# Nanobody variants against endoribonuclease L-PSP

The target was an endoribonuclease L-PSP from Pseudomonadota, possibly one domain of the full protein.

Target sequence: MRVEFNMVTGAPKRIAPYSHSVLCGDFLMVTGQMPIDPTTNEWVRGSIENQTMVVMENIKNILMYSQMSIRNIVQCRVFLSSMELYDKFNVVYEKIFVDGDLPARTCIAVSGLAGDADVEIDVIACRRTD

The site was a helical face with an adjoining loop. The helices presented hydrophobic M53, M56, I70 and I96 among polar E49, N50, E57, K60, K88 and K95, and the loop carried D37, T39 and E42.

The binder was a 121-residue nanobody, numbered sequentially rather than by an antibody scheme.

Starting design: QVQLVESGGGLVQAGGSLRLSCAASGYDFSDYNMGWFRQAPGKEREGVAAMSASFGVELYADSVKGRFTISRDKGKNTVYLQMDSLKPEDTATYYCAASKVFSEFGKSWHWGQGTQVTVSS

The predicted pose of the binder on its target:
Amino acid sequence: MRVEFNMVTGAPKRIAPYSHSVLCGDFLMVTGQMPIDPTTNEWVRGSIENQTMVVMENIKNILMYSQMSIRNIVQCRVFLSSMELYDKFNVVYEKIFVDGDLPARTCIAVSGLAGDADVEIDVIACRRTD
Amino acid sequence: QVQLVESGGGLVQAGGSLRLSCAASGYDFSDYNMGWFRQAPGKEREGVAAMSASFGVELYADSVKGRFTISRDKGKNTVYLQMDSLKPEDTATYYCAASKVFSEFGKSWHWGQGTQVTVSS
């Protein structure tokens, strides 16, 4: 079984000991993405909707490195700074997956996130045979 | 380089409507995120509406939800902001912006020159 540990050009600069993604056979594990602008490496502040969009753009870029897209995501884990953000988060999240199957999901609030972010998301993606 | 030119601003009475247009030239912006920002005198520039290139998602500031609509010509170089039920507090210079990276306050946005919207009571 092939295993690849990837650092992706154009993804946010590494700030801790992790790979951007790990390919294991047909599965790609994407490290938890944070609302960081990958061109400046600055944290994006503001609404949960905006932070979520930045996180998902970062995930998409990492997926594209491995010839995958959002349509390949089978599992998401969502970590919020507060459950007060849950409804607004869900609105933008649903729109991102609007024309496809929804991944399996865990969504929880945590006591803290890197950089005082309001959201962090990791995903597992799977190659498709079509 | 992306060049952005706003138009459609003007003076309008409260309760009225305006449609802003943003023509992008010099590059195909089909893979750029597009947004509208505004700045009132003495205030910081703020995001009004944005549209994701990757996801087609529309985002709005809470102060304009239900009143403003962002739209894009299908695969074209023009982005619109339909502004309905205008209020005096909507008075500002409105800027069109484009970025490869979606960010509410990111430094990577390319900015137009702005168009003035004045809403009289």

Initially, its CDR2 lay on the helices, CDR3 reached toward the loop, and framework D62 and K65 formed salt bridges with target K88 and E49, respectively. All structures and binding outcomes here were predicted by computer, not measured. A script chose the binder substitutions, making each variant from the best so far, called the working design.

## 1. S52N/V101T/E104N

Against the starting design, S52N/V101T/E104N likely won on predicted binding. In CDR2, S52 had only grazed target M53 and E57, whereas N52 packed on M53 and hydrogen-bonded to E57. In CDR3, N104 traded the old packing on target N50 for hydrogen bonds to the backbone of target W43 and R45, while T101 lost valine's packing on the loop. Neutral amides may have suited this acidic neighbourhood, though no substitution was tested alone. This became the working design.

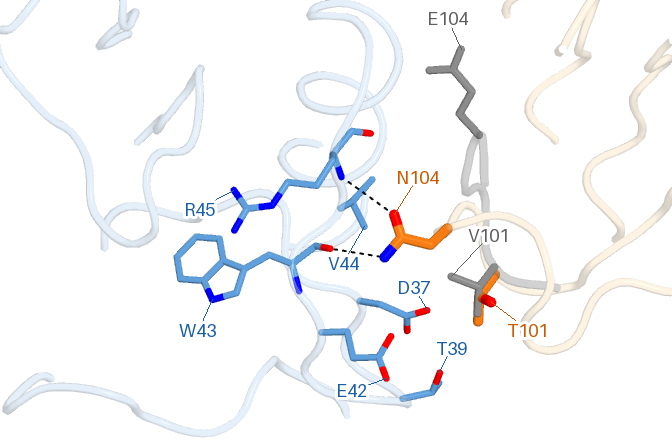
E104N and V101T near target D37, T39, W43 and R45, with the old binder laid onto the new pose (old side chains gray, new orange, target blue). Dashes in these pictures mark polar contacts in a single prediction; a bond that most other predictions lack is treated as absent in the text.

## 2. D28N/K100L/S103G

D28N/K100L/S103G was probably a neutral change for modelled binding. Positions 28 (CDR1) and 100 (CDR3) had no lasting target contact before or after. G103 gave up serine's hydrogen bond and packing with target D37, suggesting these were dispensable or their loss was offset. The working design was unchanged.

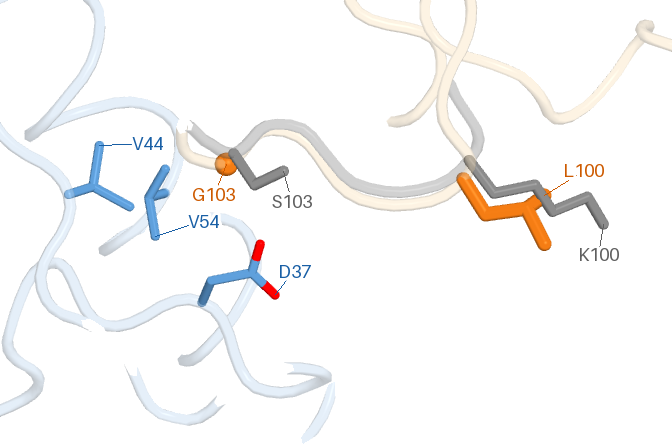
S103G and K100L, with target D37, V44 and V54.

## 3. F55V/L59F/F102R

In silico, F55V/L59F/F102R sharply lowered affinity and was dropped. No reliable pose emerged. In the working design, CDR2's F55 had lain against target M53, M56, E57, K60, I70 and I96, a patch valine was probably too small to cover. L59 (CDR2) and F102 (CDR3) had both packed on target M53, so added bulk or charge there could also have contributed.

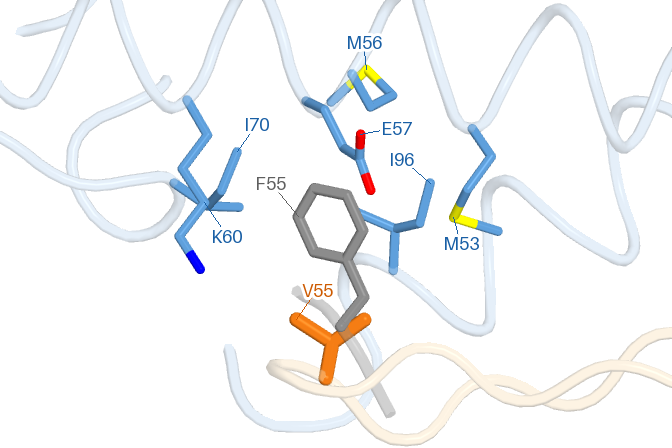
F55V laid onto the earlier pose, beside target M53, M56, I70 and I96.

## 4. V57A/L59I/N104L

With V57A/L59I/N104L in place, the binder plausibly bound worse, according to the prediction. In CDR2, A57 still packed on target M53 and K95, while I59 kept target E49 but exchanged M53 for N50. L104 made a backbone hydrogen bond to target N50 but lost asparagine's bonds to the target loop, which a hydrocarbon side chain cannot form. That was one possible cause, and the variant was set aside.

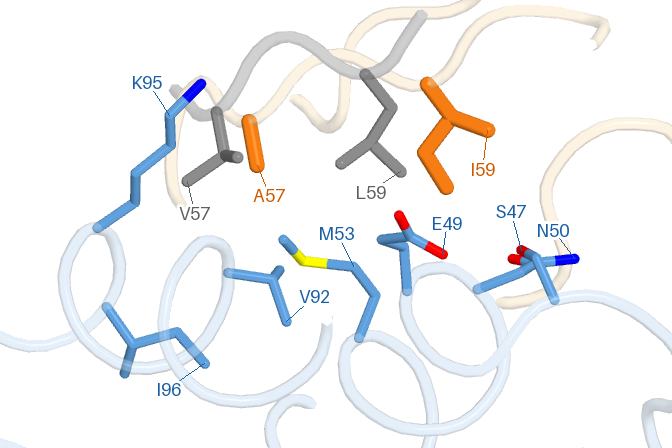
L59I and V57A, with target E49, N50, M53 and K95.

## 5. F55D/V57F/F102S

With F55D/V57F/F102S present, the binder's predicted hold loosened greatly. The complex could not be placed with confidence. D55 would have brought a charge to the hydrophobic patch beside target E57, F57 might have crowded target M53 and K95, and S102 removed a ring that had packed on target N50 and M53. None was kept.

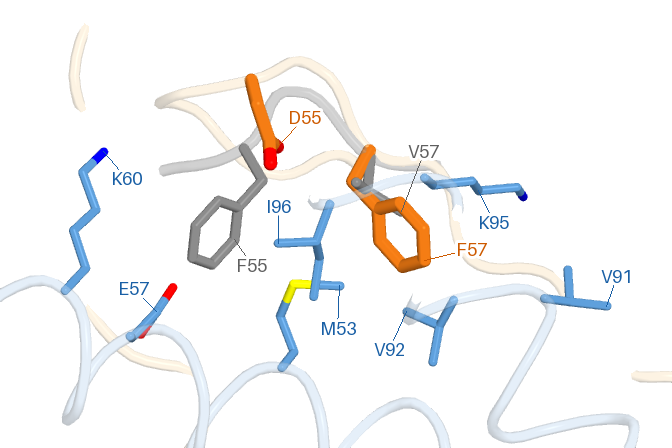
F55D and V57F laid onto the earlier pose, near target M53, E57, K95 and I96.

## 6. K100L/S103G/S108N

K100L/S103G/S108N left the nanobody a stronger predicted binder. CDR3 positions 100 and 108 made no steady target contact in either form, and G103 again lost serine's hold on target D37, so contacts did not explain the gain. Variant 2 had shared K100L/S103G and tied, which pointed to adding S108N or retaining D28, perhaps through an effect on loop shape. This became the working design.

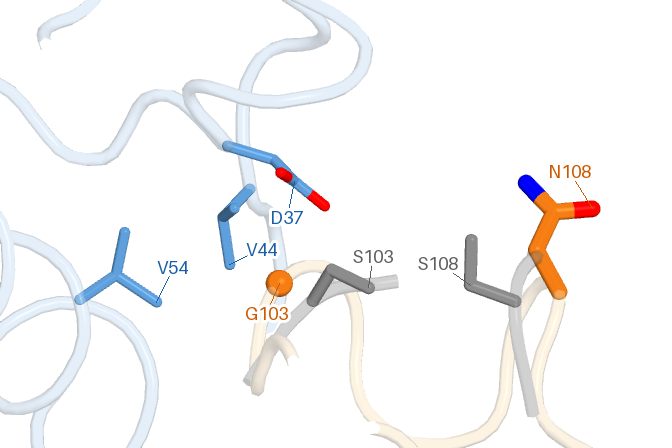
S103G and S108N, with target D37, V44 and V54.

## 7. N52G/E58Y/F102V

Against the working design, N52G/E58Y/F102V likely lost heavily on computed binding and was discarded. It gave no trustworthy pose. Glycine removed the side chain that had engaged target M53 and E57, and valine shortened the one resting on target N50. E58 in CDR2 had only brushed target K95, leaving tyrosine's role unclear.

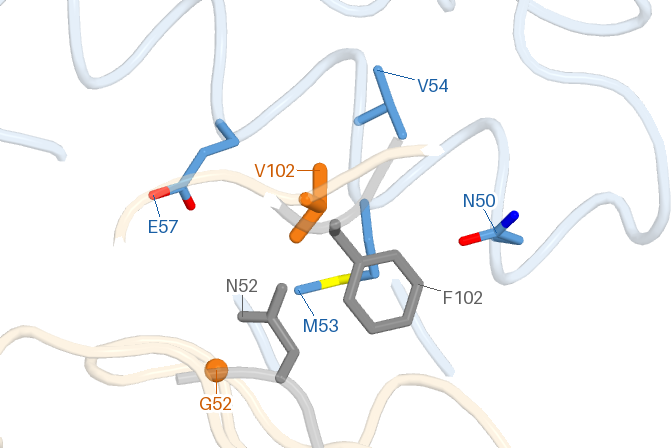
F102V and N52G, with target N50, M53, V54 and E57.

## 8. S54T/F55L/F105P

S54T/F55L/F105P was probably a much worse binder, as modelled. L55 kept part of the hydrophobic patch but no longer reached target K60 or I70, so greasiness alone seemed insufficient there. T54 in CDR2 lost serine's hydrogen bond to target E57. P105 lost a faint contact with target N50 and may have bent CDR3, since the salt bridge from binder K107 to target E42 also disappeared. The variant was dropped.

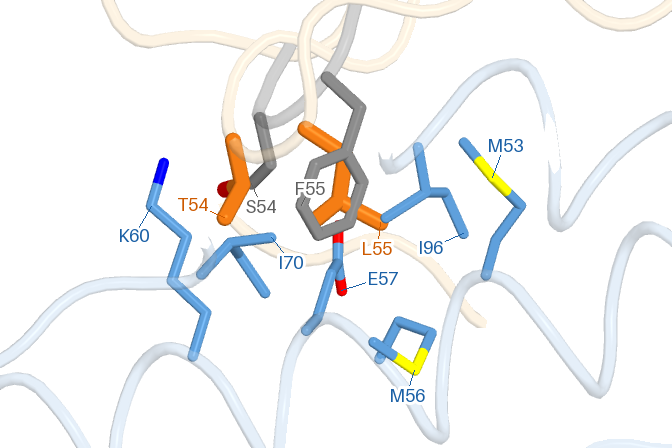
F55L and S54T, with target M53, E57, K60 and I70.

## 9. S54T/G103S/N104S

In silico, S54T/G103S/N104S reduced affinity substantially. This time T54 kept the hydrogen bond to target E57, though not the backbone bond to K60. Restoring S103 did not restore its bond to target D37. S104 lost both the bonds to target W43 and R45 and the packing on V44, perhaps because serine was too short. The working design stood.

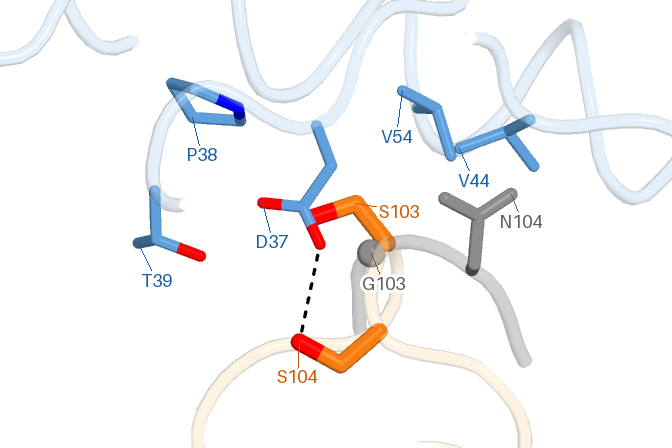
N104S and G103S near target D37, T39 and V44, with the old binder laid onto the new pose.

## 10. L59F/F105I/K107Q

Carrying L59F/F105I/K107Q, the binder was expected to bind less well. F59 added packing on target M53 to that on E49, but I105 lost its light touch on target N50, and neutral Q107 lost the salt bridge with target E42. The extra packing apparently did not compensate, and the variant was not retained.

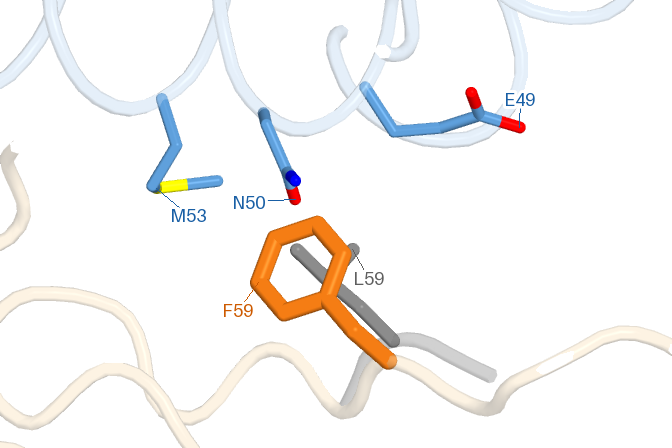
L59F, with target E49, N50 and M53.

## 11. F55N/N104D

Given F55N/N104D, the modelled grip on the target weakened severely. No dependable pose was found. N55 offered a small polar group to the hydrophobic patch, while D104 kept asparagine's shape but lacked its side-chain hydrogen-bond donor and added negative charge near an acidic target loop. Either could have been responsible, and neither was kept.

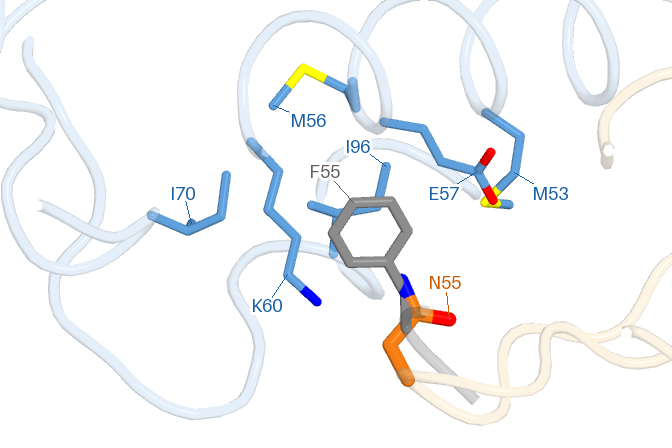
F55N laid onto the earlier pose, beside target M53, M56, I70 and I96.

## 12. T101F/F102L/F105Y

T101F/F102L/F105Y made a far weaker predicted binder and was rejected. F101 packed on target P38 as well as T39, L102 moved from target N50 to M53, and Y105 still only grazed N50. Binder S54 lost its packing on target E57 and its backbone bond to K60, hinting that the CDR3 changes had disturbed the seating of CDR2.

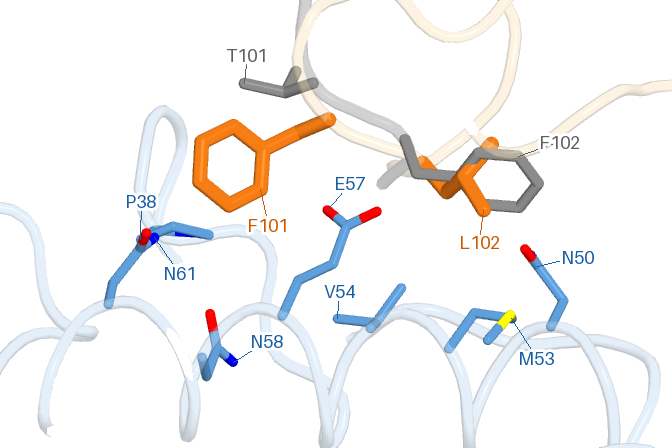
F102L and T101F, with target P38, N50, M53 and V54.

## 13. T101K/G103F/N104M

Compared with the working design, T101K/G103F/N104M likely fell far behind on predicted binding. F103 gained packing on target D37 and V54, but K101 barely reached target T39 and M104 lost the hydrogen bonds to the target loop. Binder F102 also left target N50, suggesting that the bulkier residues displaced CDR3. The variant was dropped.

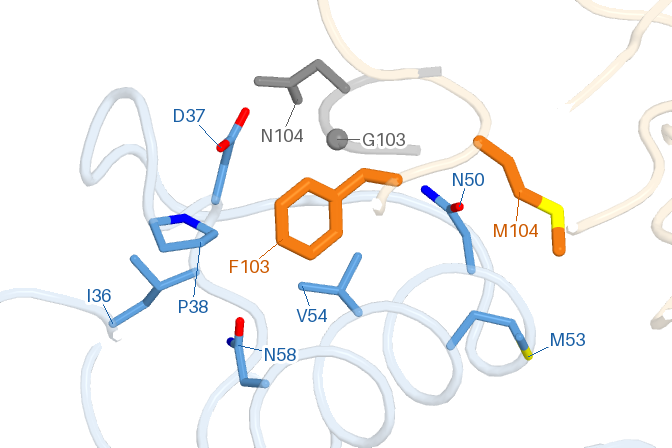
N104M and G103F near target D37, N50 and V54, with the old binder laid onto the new pose.

## 14. N33R/F55G

N33R/F55G was probably a much poorer binder in the model, which could not settle on a pose. G55 removed the whole side chain that had covered the hydrophobic patch. N33 in CDR1 had lightly touched target E57, and any attraction arginine offered there evidently did not rescue the variant. It was not kept.

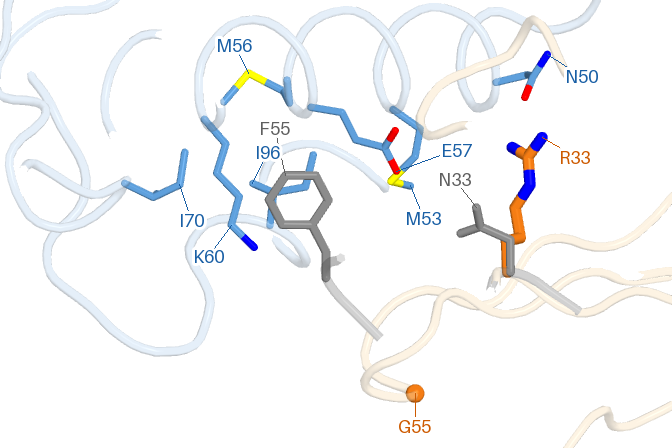
F55G and N33R laid onto the earlier pose, with target M53, M56, E57 and I70.

## 15. V57T/N104I/F105L

In silico, V57T/N104I/F105L cut affinity steeply and was discarded. Its pose was unresolved. T57 would have put a hydroxyl where valine packed on target M53 and K95, and I104 could not supply asparagine's side-chain hydrogen bonds. L105 replaced a ring that had only skimmed target N50.

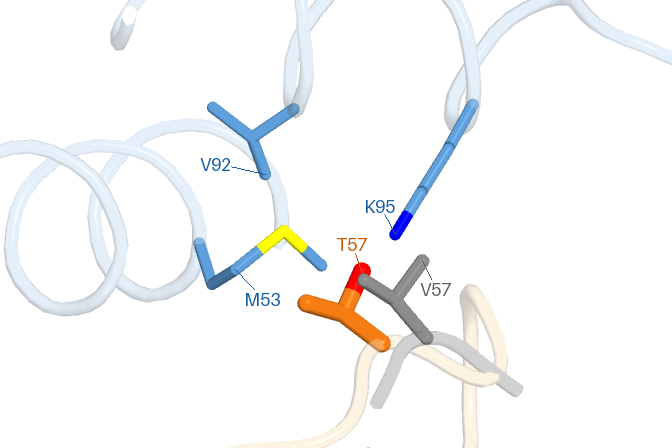
V57T, with target M53, V92 and K95.

## 16. S30D/E58D

With S30D/E58D in place, the binder plausibly bound better, by prediction. Position 30 in CDR1 had no steady target contact before or after. D58 made a backbone hydrogen bond to target K95, which E58 had only brushed, and binder F105 gained one to target N50. Because both involved backbone, the benefit may have come from loop positioning, though neither substitution could be credited alone. This became the working design.

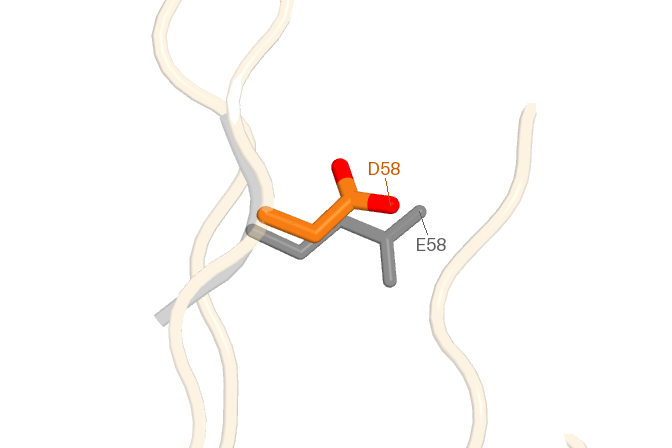
E58D, with no target residue close enough to be drawn.

## 17. S54D/T101N/F102I

Once S54D/T101N/F102I was present, the predicted hold slackened drastically. No credible pose remained. Serine had hydrogen-bonded to target E57, which D54 would probably repel despite nearby K60. N101 and I102 also reshaped side chains that had packed on target T39 and N50. The working design stayed.

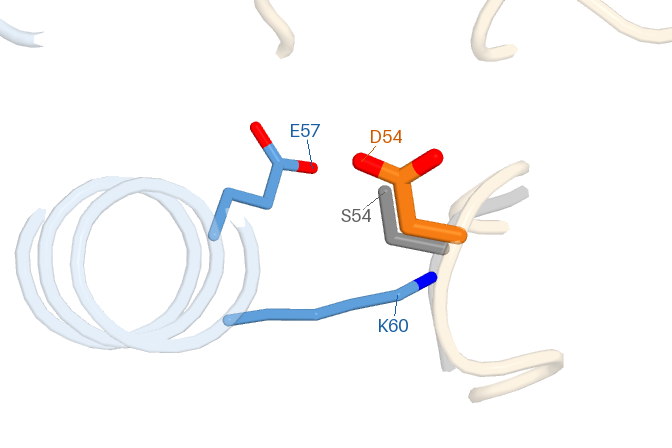
S54D, with target E57 and K60.

## 18. V57Y/F102S/F105T

V57Y/F102S/F105T left the nanobody a much weaker predicted binder, without a convincing pose. Tyrosine may have been too large for valine's place against target M53 and K95. S102 removed the ring packed on target N50, and T105 altered a residue whose backbone bonded to N50. The variant was dropped.

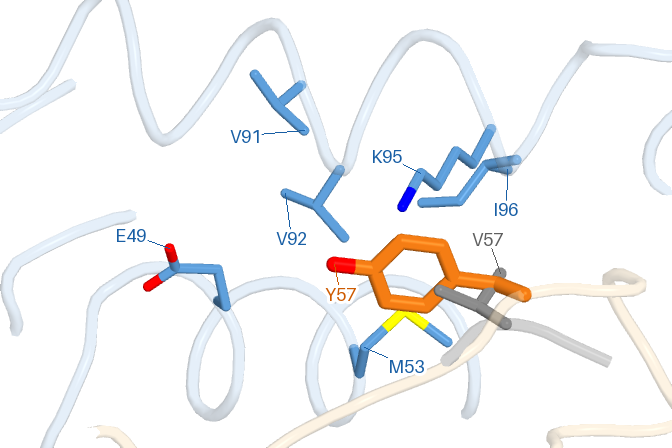
V57Y, with target M53, V92, K95 and I96.

## Final design and target preferences

The best design was variant 16, carrying S30D/S52N/E58D/K100L/V101T/S103G/E104N/S108N. It was predicted to bind far better than the start, with a confidently modelled interface.

Final sequence: QVQLVESGGGLVQAGGSLRLSCAASGYDFDDYNMGWFRQAPGKEREGVAAMNASFGVDLYADSVKGRFTISRDKGKNTVYLQMDSLKPEDTATYYCAASLTFGNFGKNWHWGQGTQVTVSS

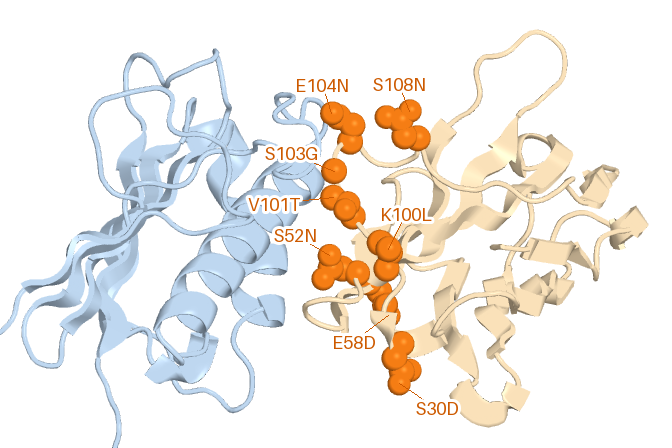
The final complex, with the target pale blue, the binder pale orange and side chains differing from the start as orange spheres.

Because substitutions came in groups, preferences at single positions were inferences. On the helices, the predictions favored a large aromatic at binder position 55, covering target M53, M56, I70 and I96, supported by the moderate hydrophobes V57 and L59. Around that core they favored small hydrogen-bond donors, N52 and S54, facing target E57, along with a backbone bond from D58 to target K95 and a salt bridge from D62 to target K88.

In CDR3, they favored F102 against target N50, which also bonded with the backbone of G103 and F105. Toward the target loop, they favored compact T101 on T39, an amide at position 104 for the W43 and R45 backbone, and positive K107 opposite E42.

Every variant that replaced binder F55, F102 or N104 had poorer predicted binding, even with leucine at any of the three. The predictions also argued against negative charge facing target E57, aromatics at binder position 57, and extra bulk at 101 or 103, where added packing came with lost contacts elsewhere.